Side-chain recognition between a nanobody and the toxin ParE1

The target, toxin ParE1 from Cyanobacteriota: MNNCFLSRQASQDLDAISDYFLARNIEAGERICLEFTQKCEKLMRFPKLGRSYDAIRSGMRGLPLEGYIIFYQVVDDGVEILRVLGGRQNLEEIFSD

The starting binder, a 119-residue nanobody: EVQLVESGGGLVQPGGSLRLSCAASGFTFSNSYYSWVRQAPGKGLEWVATISYDGSYIDYVDSVKGRFTISRDNAKKSLYLQMNSLRAEDTAVYYCAKNLTPSPNVFYRGQGTLVTVSS

A model of the two together, with the target as the first chain:
Amino acid sequence: MNNCFLSRQASQDLDAISDYFLARNIEAGERICLEFTQKCEKLMRFPKLGRSYDAIRSGMRGLPLEGYIIFYQVVDDGVEILRVLGGRQNLEEIFSD
Amino acid sequence: EVQLVESGGGLVQPGGSLRLSCAASGFTFSNSYYSWVRQAPGKGLEWVATISYDGSYIDYVDSVKGRFTISRDNAKKSLYLQMNSLRAEDTAVYYCAKNLTPSPNVFYRGQGTLVTVSS
């Protein structure tokens, strides 16, 4: 069975996103969590579905999720979600450390 | 900051019992589905059980039904797995897993606790 592992930072990113939407629109929060899960299920079947972001971080790929990007890498038994970030954030600064 | 820490593993004889615990910190425990998954030596991950944030949804893999009980204590931010009538095939590293939805394949997990069932 292939898996979608969440990094610590990705789990924190998703908690913040979920909390944001649940505070404003419970249905929107539930929808984005379901869409995230569905996107992850696609990644488990098609690990190279997302665009390459090698220029920012070697091995990193990204897949859109509404106004966010799911950043991930391919691992031996699935994919590992590295971050889930808004599309307007400065990626070089975030991933530079 | 964000952590899941499993404990309670050990060596036990067939037919014995163990209770696993998982302490959650650094996130909102009550918003999440929680699962136990396990990995037997040389095998892939196997889902064991899932519990919803309010406990209204609980499900188990067929091989543990009637023997294992998942529970949670939201005030203590803790997840538990009571394992009774243990068998050799239950030998595995057991992981506490945080899920956003009831899907068991998308999760953040701790480092695990080893359960060995051997005479």

The site combined the target's N-terminal strand, N3 to L6, with helical residues from R8 to D15 and from C33 to M44. The binder's third hypervariable loop, CDR3, lay along the strand, where its N105 and F107 made backbone hydrogen bonds, while its L100 and T101 met the helices. Binder K98 formed a salt bridge with target D15.

Every structure and binding outcome described here came from computation, not from measurement. Residues are numbered sequentially along each chain, without an antibody scheme. All replacements were in the binder, and each variant was made from and compared with the best design so far, called the working design.

Variant 1. The replacement was S to K at position 32, in CDR1, where serine had no steady target contact. This binder was predicted to be a far stronger hit than the starting design and became the working design. The lysine only grazed target D15, while binder V2 gained a backbone hydrogen bond to target Q12 and binder L100 reached target C33. A positive charge near the aspartate may have helped.

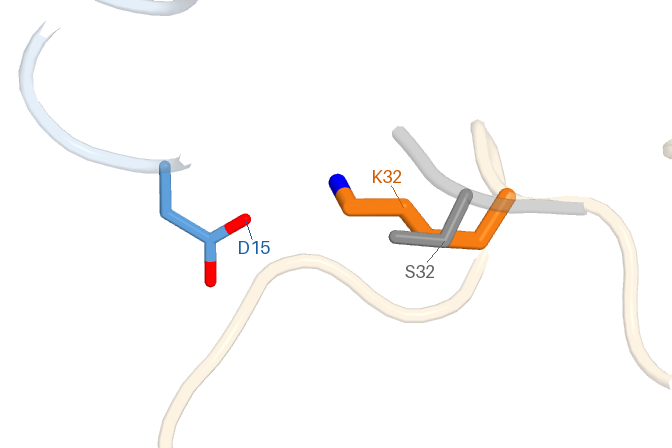
S to K at position 32 beside target D15, with the old side chain in gray, the new one in orange and the target in blue. Each close-up shows one of several predicted models, with close polar atoms joined by dashes; the text counts only contacts that most of the models share.

Variant 2. CDR3 received L to W at position 100, S to N at 103 and V to I at 106. Leucine had touched target C33 and F36, serine had hydrogen-bonded to E41, and valine had met C4 and C40. Predicted binding came out stronger, and all three were kept. Tryptophan covered target L6, S11, L14 and C33 and hydrogen-bonded to D15, asparagine retained the E41 bond, and isoleucine added T37 and M44. Binder K32 now formed a salt bridge with target D15. Fuller packing probably contributed, though no replacement was isolated.

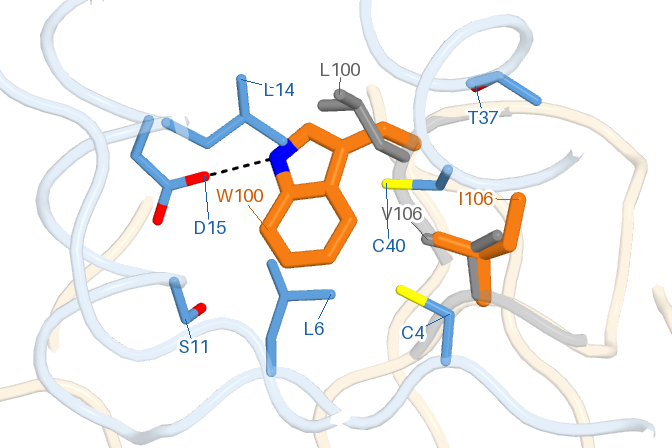
L to W at position 100 and V to I at 106, with target C4, L6, L14, D15, T37 and C40.

Variant 3. W to F at position 100 replaced the indole that spanned target L6, S11, L14 and C33 and bonded to D15. One would expect this variant to bind more weakly than the working design, and it was dropped. Phenylalanine touched only target L14, and binder T101 lost its contact with target C33 and its hydrogen bond to T37. In this loop, a smaller ring without a hydrogen-bond donor apparently fitted less well.

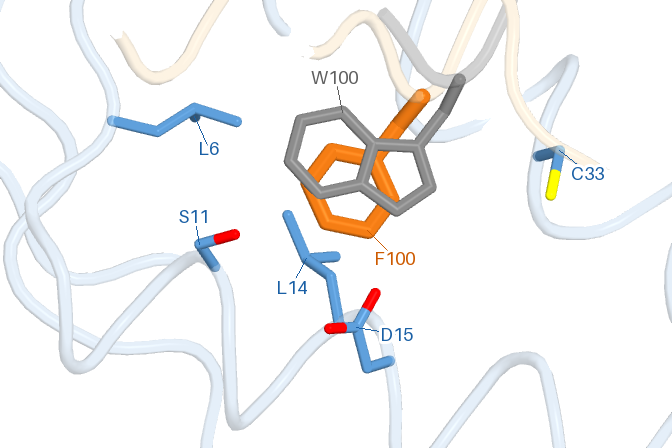
W to F at position 100, with target L6, S11, L14, D15 and C33.

Variant 4. K to D at position 32 and T to N at 101 accompanied W to F at 100. Lysine and tryptophan had both engaged target D15, and threonine had touched C33 and hydrogen-bonded to T37. Modelled binding worsened greatly, and the set was discarded. No reliable pose emerged, so repulsion between the new aspartate and target D15 was only a possible cause.

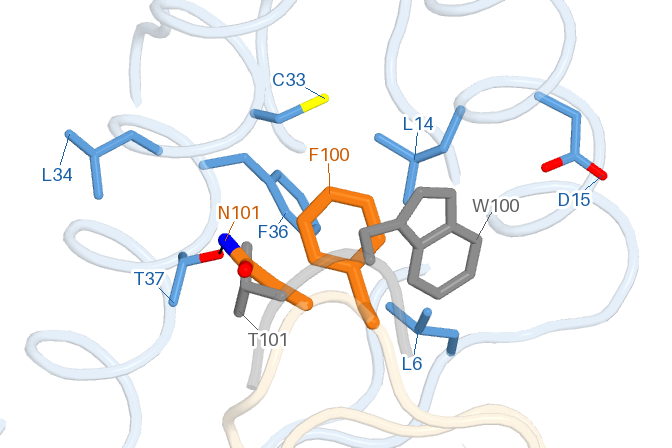
W to F at position 100 and T to N at 101, with target L14, D15, C33, F36 and T37.

Variant 5. The replacements were F to L at position 27, in CDR1, with K to G at 98 and Y to R at 108, in CDR3. Phenylalanine had brushed target D15, lysine had bonded to S11 and D15, and tyrosine had lain across L6, S7, R8 and S11. The computed interaction suffered badly, and none was kept. The binder could not be placed with confidence. Removing a salt bridge and bringing a positive charge toward target R8 were both plausible liabilities.

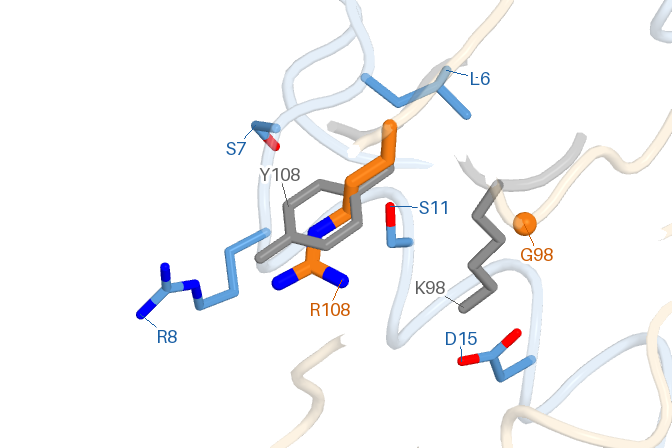
K to G at position 98 and Y to R at 108, with target L6, S7, R8, S11 and D15.

Variant 6. N to R at position 105 changed a CDR3 residue whose backbone paired with target C4. The result was a stronger predicted hit and became the working design. Arginine preserved the backbone bond, rested against target M1 and M44, and hydrogen-bonded to N3. Its long aliphatic stem and polar tip seemed suited to methionines lying beside polar groups.

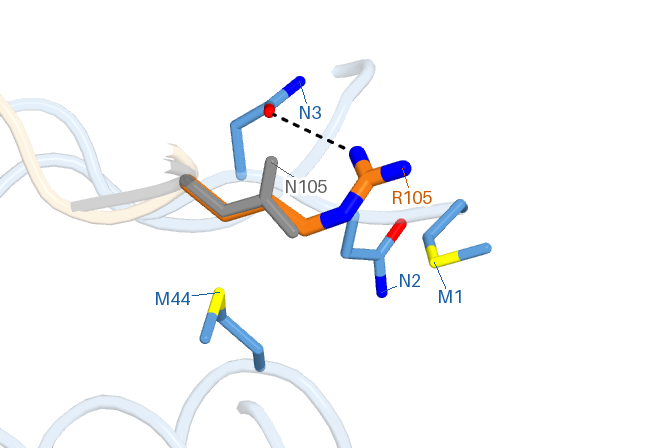
N to R at position 105, with target M1, N2, N3 and M44.

Variant 7. This variant combined F to I at position 27, K to D at 32 and I to L at 106. Phenylalanine had grazed target D15, lysine had paired with its charge, and isoleucine had contacted C4, T37, C40 and M44. Predicted binding came out far weaker, and the working design stood. There was no dependable pose to interpret, although aspartate at 32 was again a suspect.

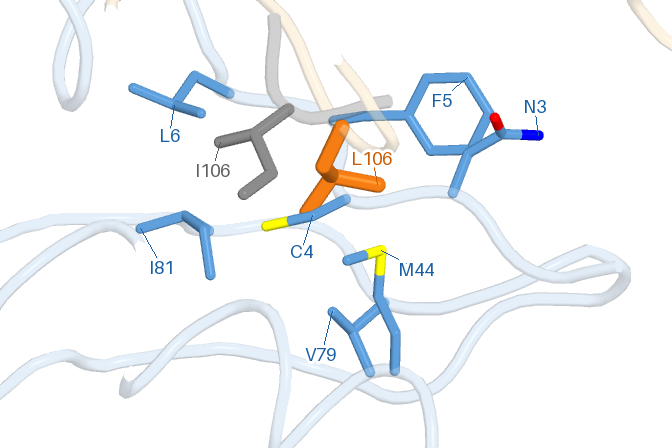
I to L at position 106, with the variant laid onto the earlier design's pose, near target C4, F5, L6 and M44.

Variant 8. W to K at position 100 exchanged the ring lying against target L6, S11, L14 and C33 for a flexible, charged chain. One would expect far weaker binding, and the tryptophan stayed. Lysine only hydrogen-bonded to target S18, forming no salt bridge with D15. Binder T101 lost target C33 and T37, and binder R105 lost target M44. This largely nonpolar patch probably accommodated a charge poorly.

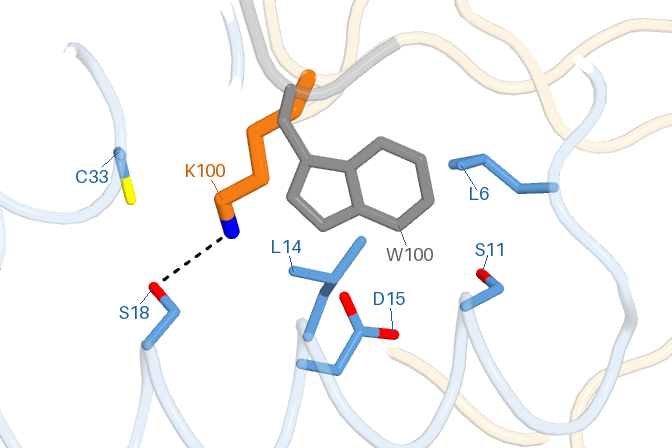
W to K at position 100, with target L6, L14, D15, S18 and C33.

Variant 9. F to P at position 27 came with W to N at 100 and T to E at 101. Phenylalanine had skimmed target D15, tryptophan had covered the L14 patch, and threonine had met C33 and T37. Modelled binding worsened sharply, and the set was dropped. Asparagine kept target L6, L14 and D15 but lost S11 and C33, while glutamate touched C33 and F36 and bonded to T37. Proline made no steady contact, and binder V2 left target Q12. Reduced packing or a distorted CDR1 could have been responsible.

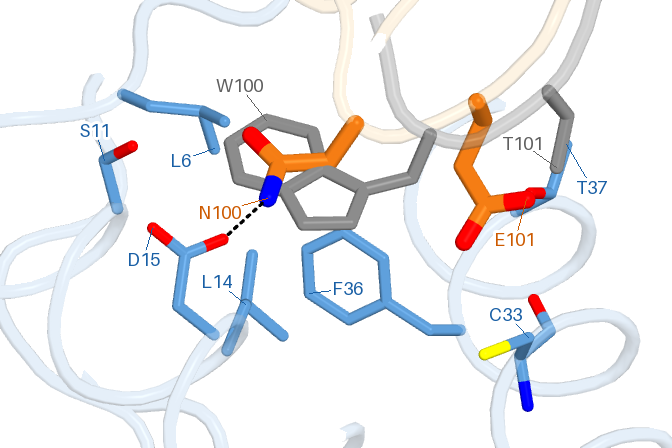
W to N at position 100 and T to E at 101, with target L6, L14, D15, C33, F36 and T37.

Variant 10. The replacements were K to R at position 32, R to F at 105 and F to I at 107. Lysine had paired with target D15, arginine had engaged M1, N3 and M44, and phenylalanine had lain on N3 and F5. The predicted interaction suffered heavily, and none was retained. The salt bridge and strand pairing survived, but at 105 and 107 only the packing against target M1 remained. Binder W100 also lost its bond to target D15. Backbone pairing apparently needed side-chain support.

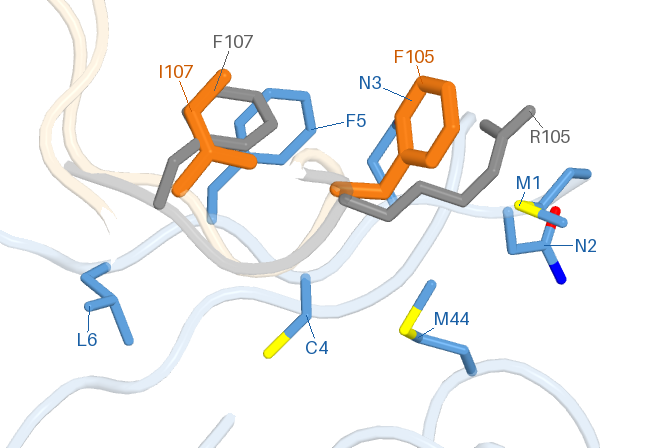
R to F at position 105 and F to I at 107, with target M1, N3, C4, F5 and M44.

Variant 11. P to T at position 102 altered a CDR3 residue with no lasting target contact. This binder was a far weaker hit in the prediction, so proline stayed. Threonine made no steady contact either, but binder W100 traded target L6, S11 and the D15 bond for S18 and F36. Proline restricts the backbone and may have held the loop in a useful shape.

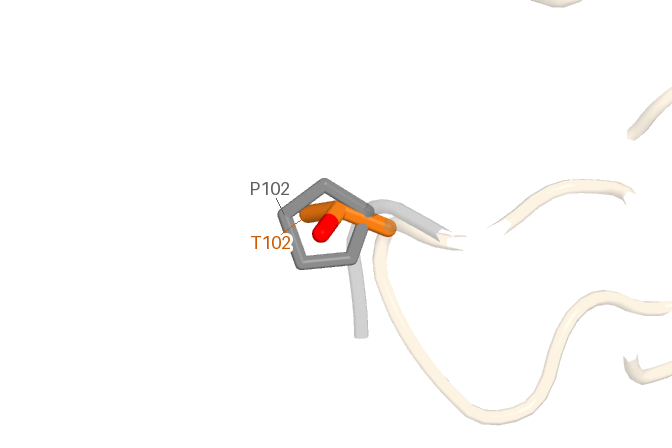
P to T at position 102, with no target residue near enough to be drawn.

Variant 12. Y to M at position 34, in CDR1, joined W to F at 100 and T to G at 101. Tyrosine had made no steady contact, tryptophan had covered the target's L14 patch and bonded to D15, and threonine had met C33 and T37. Computed binding came out stronger, and this became the working design. Phenylalanine now reached target L14, C33 and F36, and binder I106 exchanged target M44 for L6. Neither methionine nor glycine made steady contact, and binder K32 lost its salt bridge. Since phenylalanine alone had fared worse in variant 3, glycine may have freed the ring to settle differently, though binder M34 or the intervening R105 could also have mattered.

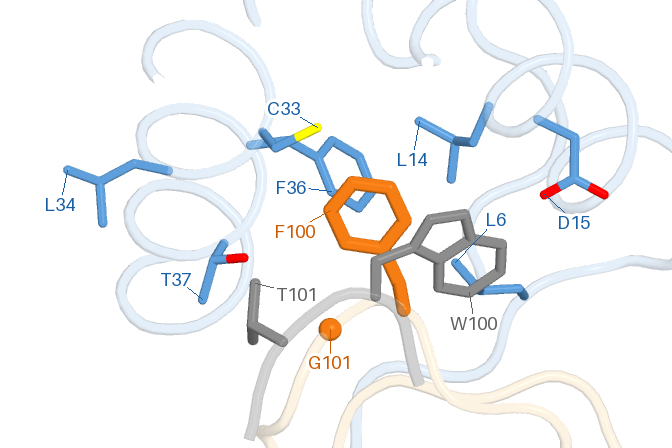
W to F at position 100 and T to G at 101, with target L14, D15, C33, F36 and T37.

Variant 13. Y to D at position 108 replaced a residue that covered target L6, S7, R8 and S11 and hydrogen-bonded to R8. One would expect this variant to bind more weakly, and it was not kept. Aspartate formed a salt bridge with target R8 but gave up L6 and S7. The charge pair apparently did not repay the lost aromatic surface.

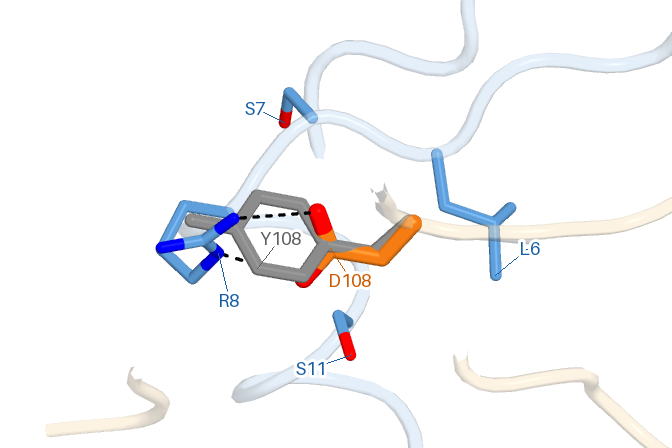
Y to D at position 108, with target L6, S7, R8 and S11.

Variant 14. The replacement was R to I at position 105, where arginine had touched target M1 and M44 and bonded to the backbone of N2. Predicted binding worsened greatly, and arginine remained. Isoleucine kept target M44 and the backbone pairing with C4, but lost M1 and N2. It probably lacked both the reach and the polar tip that this position favored.

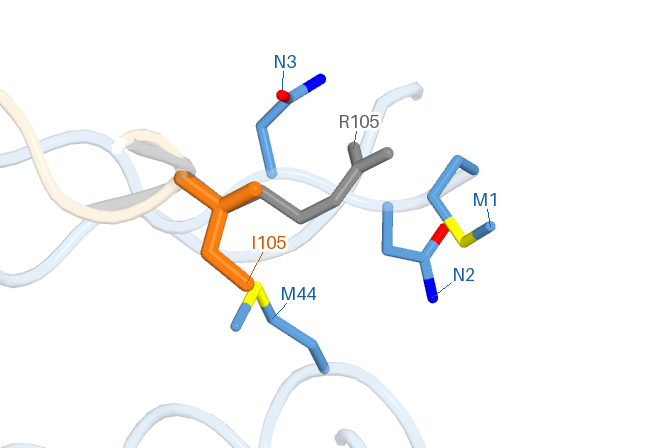
R to I at position 105, with target M1, N2, N3 and M44.

Variant 15. I to L at position 106 moved a branch in the side chain lodged among target C4, L6, T37 and C40. The modelled interaction suffered, and isoleucine was retained. Leucine touched target F36 in place of L6 and kept the rest. Because the two residues are isomers, shape was the likely distinction.

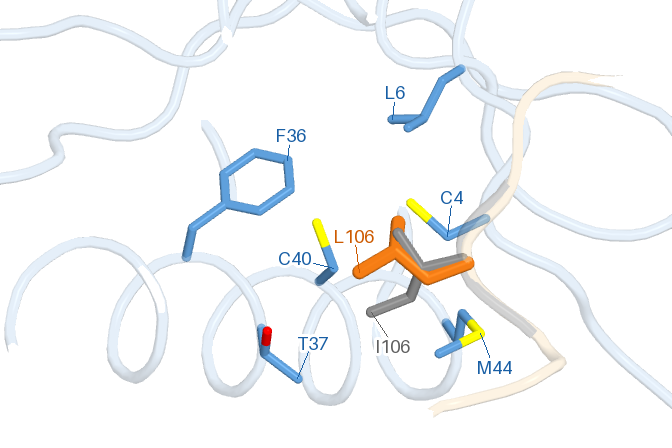
I to L at position 106, with target C4, L6, F36, T37 and C40.

Variant 16. I to F at position 106 put a ring where isoleucine had met target C4, L6, T37 and C40. This binder was predicted to be a far weaker hit and was discarded. Phenylalanine added target E41 and M44 but lost L6, and binder R105 left target M1. The ring was probably too bulky to seat well, despite its wider reach.

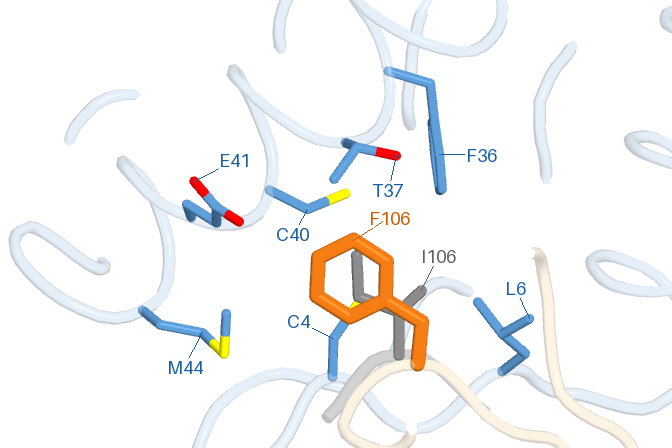
I to F at position 106, with target C4, L6, T37, C40, E41 and M44.

Variant 17. F to K at position 107 replaced the CDR3 ring resting on target N3 and F5. Computed binding came out far weaker, and phenylalanine stayed. Lysine kept the backbone bonds to target C4 and L6 and hydrogen-bonded to N3, but no longer covered F5. A polar bond seemed a poor substitute for contact between aromatic residues.

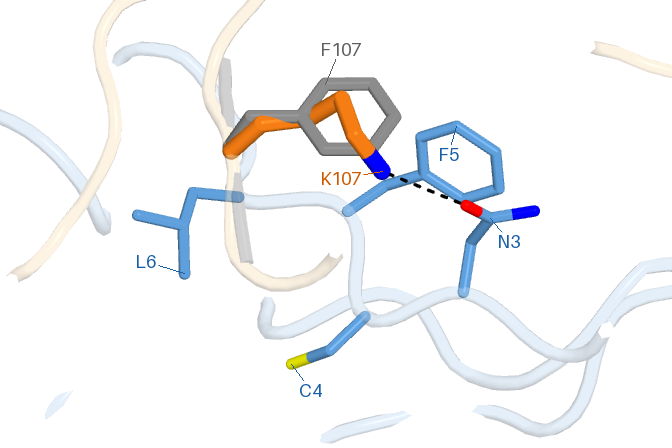
F to K at position 107, with target N3, C4, F5 and L6.

Variant 18. F to V at position 107 exchanged the same ring over target N3 and F5 for a small nonpolar group. One would expect much weaker binding, and the variant was dropped. The strand pairing persisted without the side-chain packing, and binder R105 lost its bond to target N2. Hydrophobicity without the ring's breadth appeared insufficient.

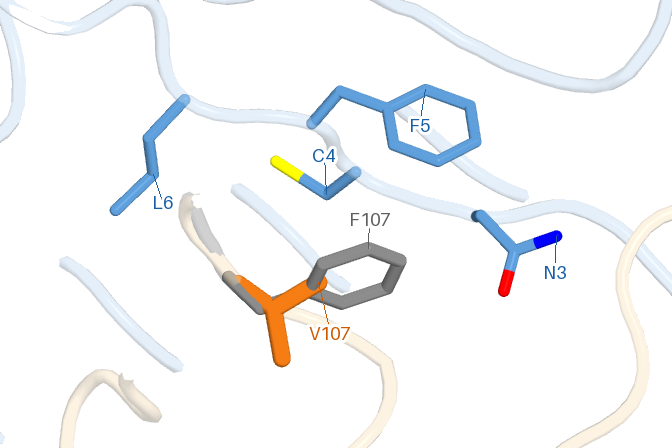
F to V at position 107, with target N3, C4, F5 and L6.

Variant 19. F to M at position 100 was combined with R to F at 105 and Y to D at 108. Phenylalanine had touched target L14, C33 and F36, arginine had engaged M1, N2 and M44, and tyrosine had covered L6 to R8 and S11. The predicted interaction suffered severely, and none was kept. No trustworthy pose was available to explain this, although aspartate at 108 had already been unfavorable alone.

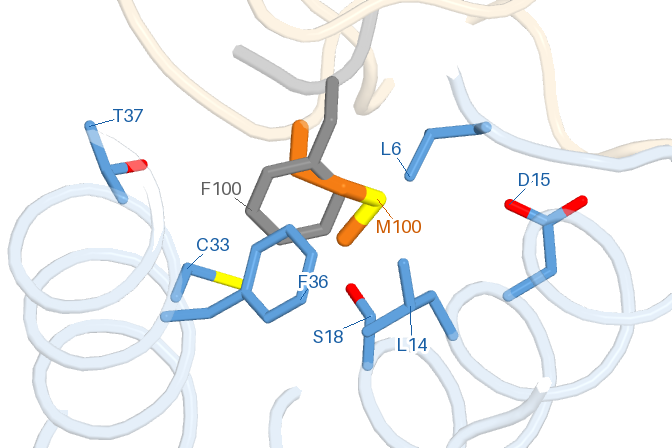
F to M at position 100, with target L6, L14, D15, C33 and F36.

The best design overall was variant 12, predicted to bind far better than the starting nanobody. It carried the new residues K32, M34, F100, G101, N103, R105 and I106.

Its sequence: EVQLVESGGGLVQPGGSLRLSCAASGFTFSNKYMSWVRQAPGKGLEWVATISYDGSYIDYVDSVKGRFTISRDNAKKSLYLQMNSLRAEDTAVYYCAKNFGPNPRIFYRGQGTLVTVSS

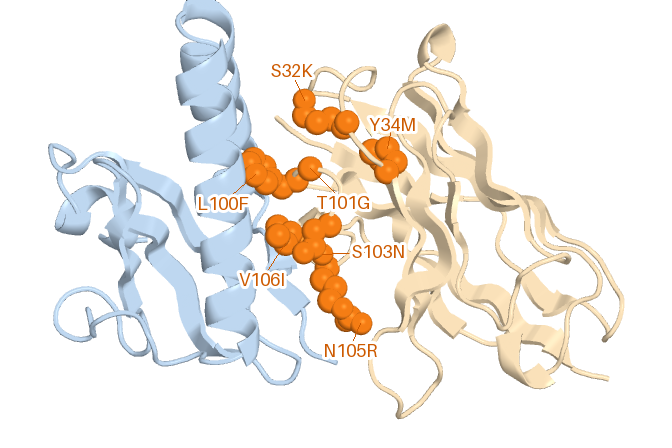
The whole final complex, with the target in pale blue, the binder in pale orange and the side chains that differ from the start as orange spheres.

Against this target, the predictions favored a CDR3 that paired its backbone with target C4 and L6 and supported that pairing with well-fitted side chains. They preferred long, polar-tipped arginine at binder position 105, isoleucine over leucine or phenylalanine at 106, phenylalanine at 107 against target F5, and tyrosine at 108 beside target R8. Position 100 did best with an aromatic ring against target L14 and C33, the preferred ring apparently depending on its surroundings.

Around this core, binder K98 paired with target D15, binder N103 bonded to target E41, and the binder's framework touched target F5, R8 and Q12. Lysine at 32 and proline at 102 were also favored, although neither made a steady contact in the final complex.

The predictions argued against lysine at 100, isoleucine at 105, extra bulk at 106, and giving up the rings at 107 or 108, even for a new hydrogen bond or salt bridge. They also cautioned against placing an acid near target D15 or removing binder K98, though those changes were seen only in combination with others.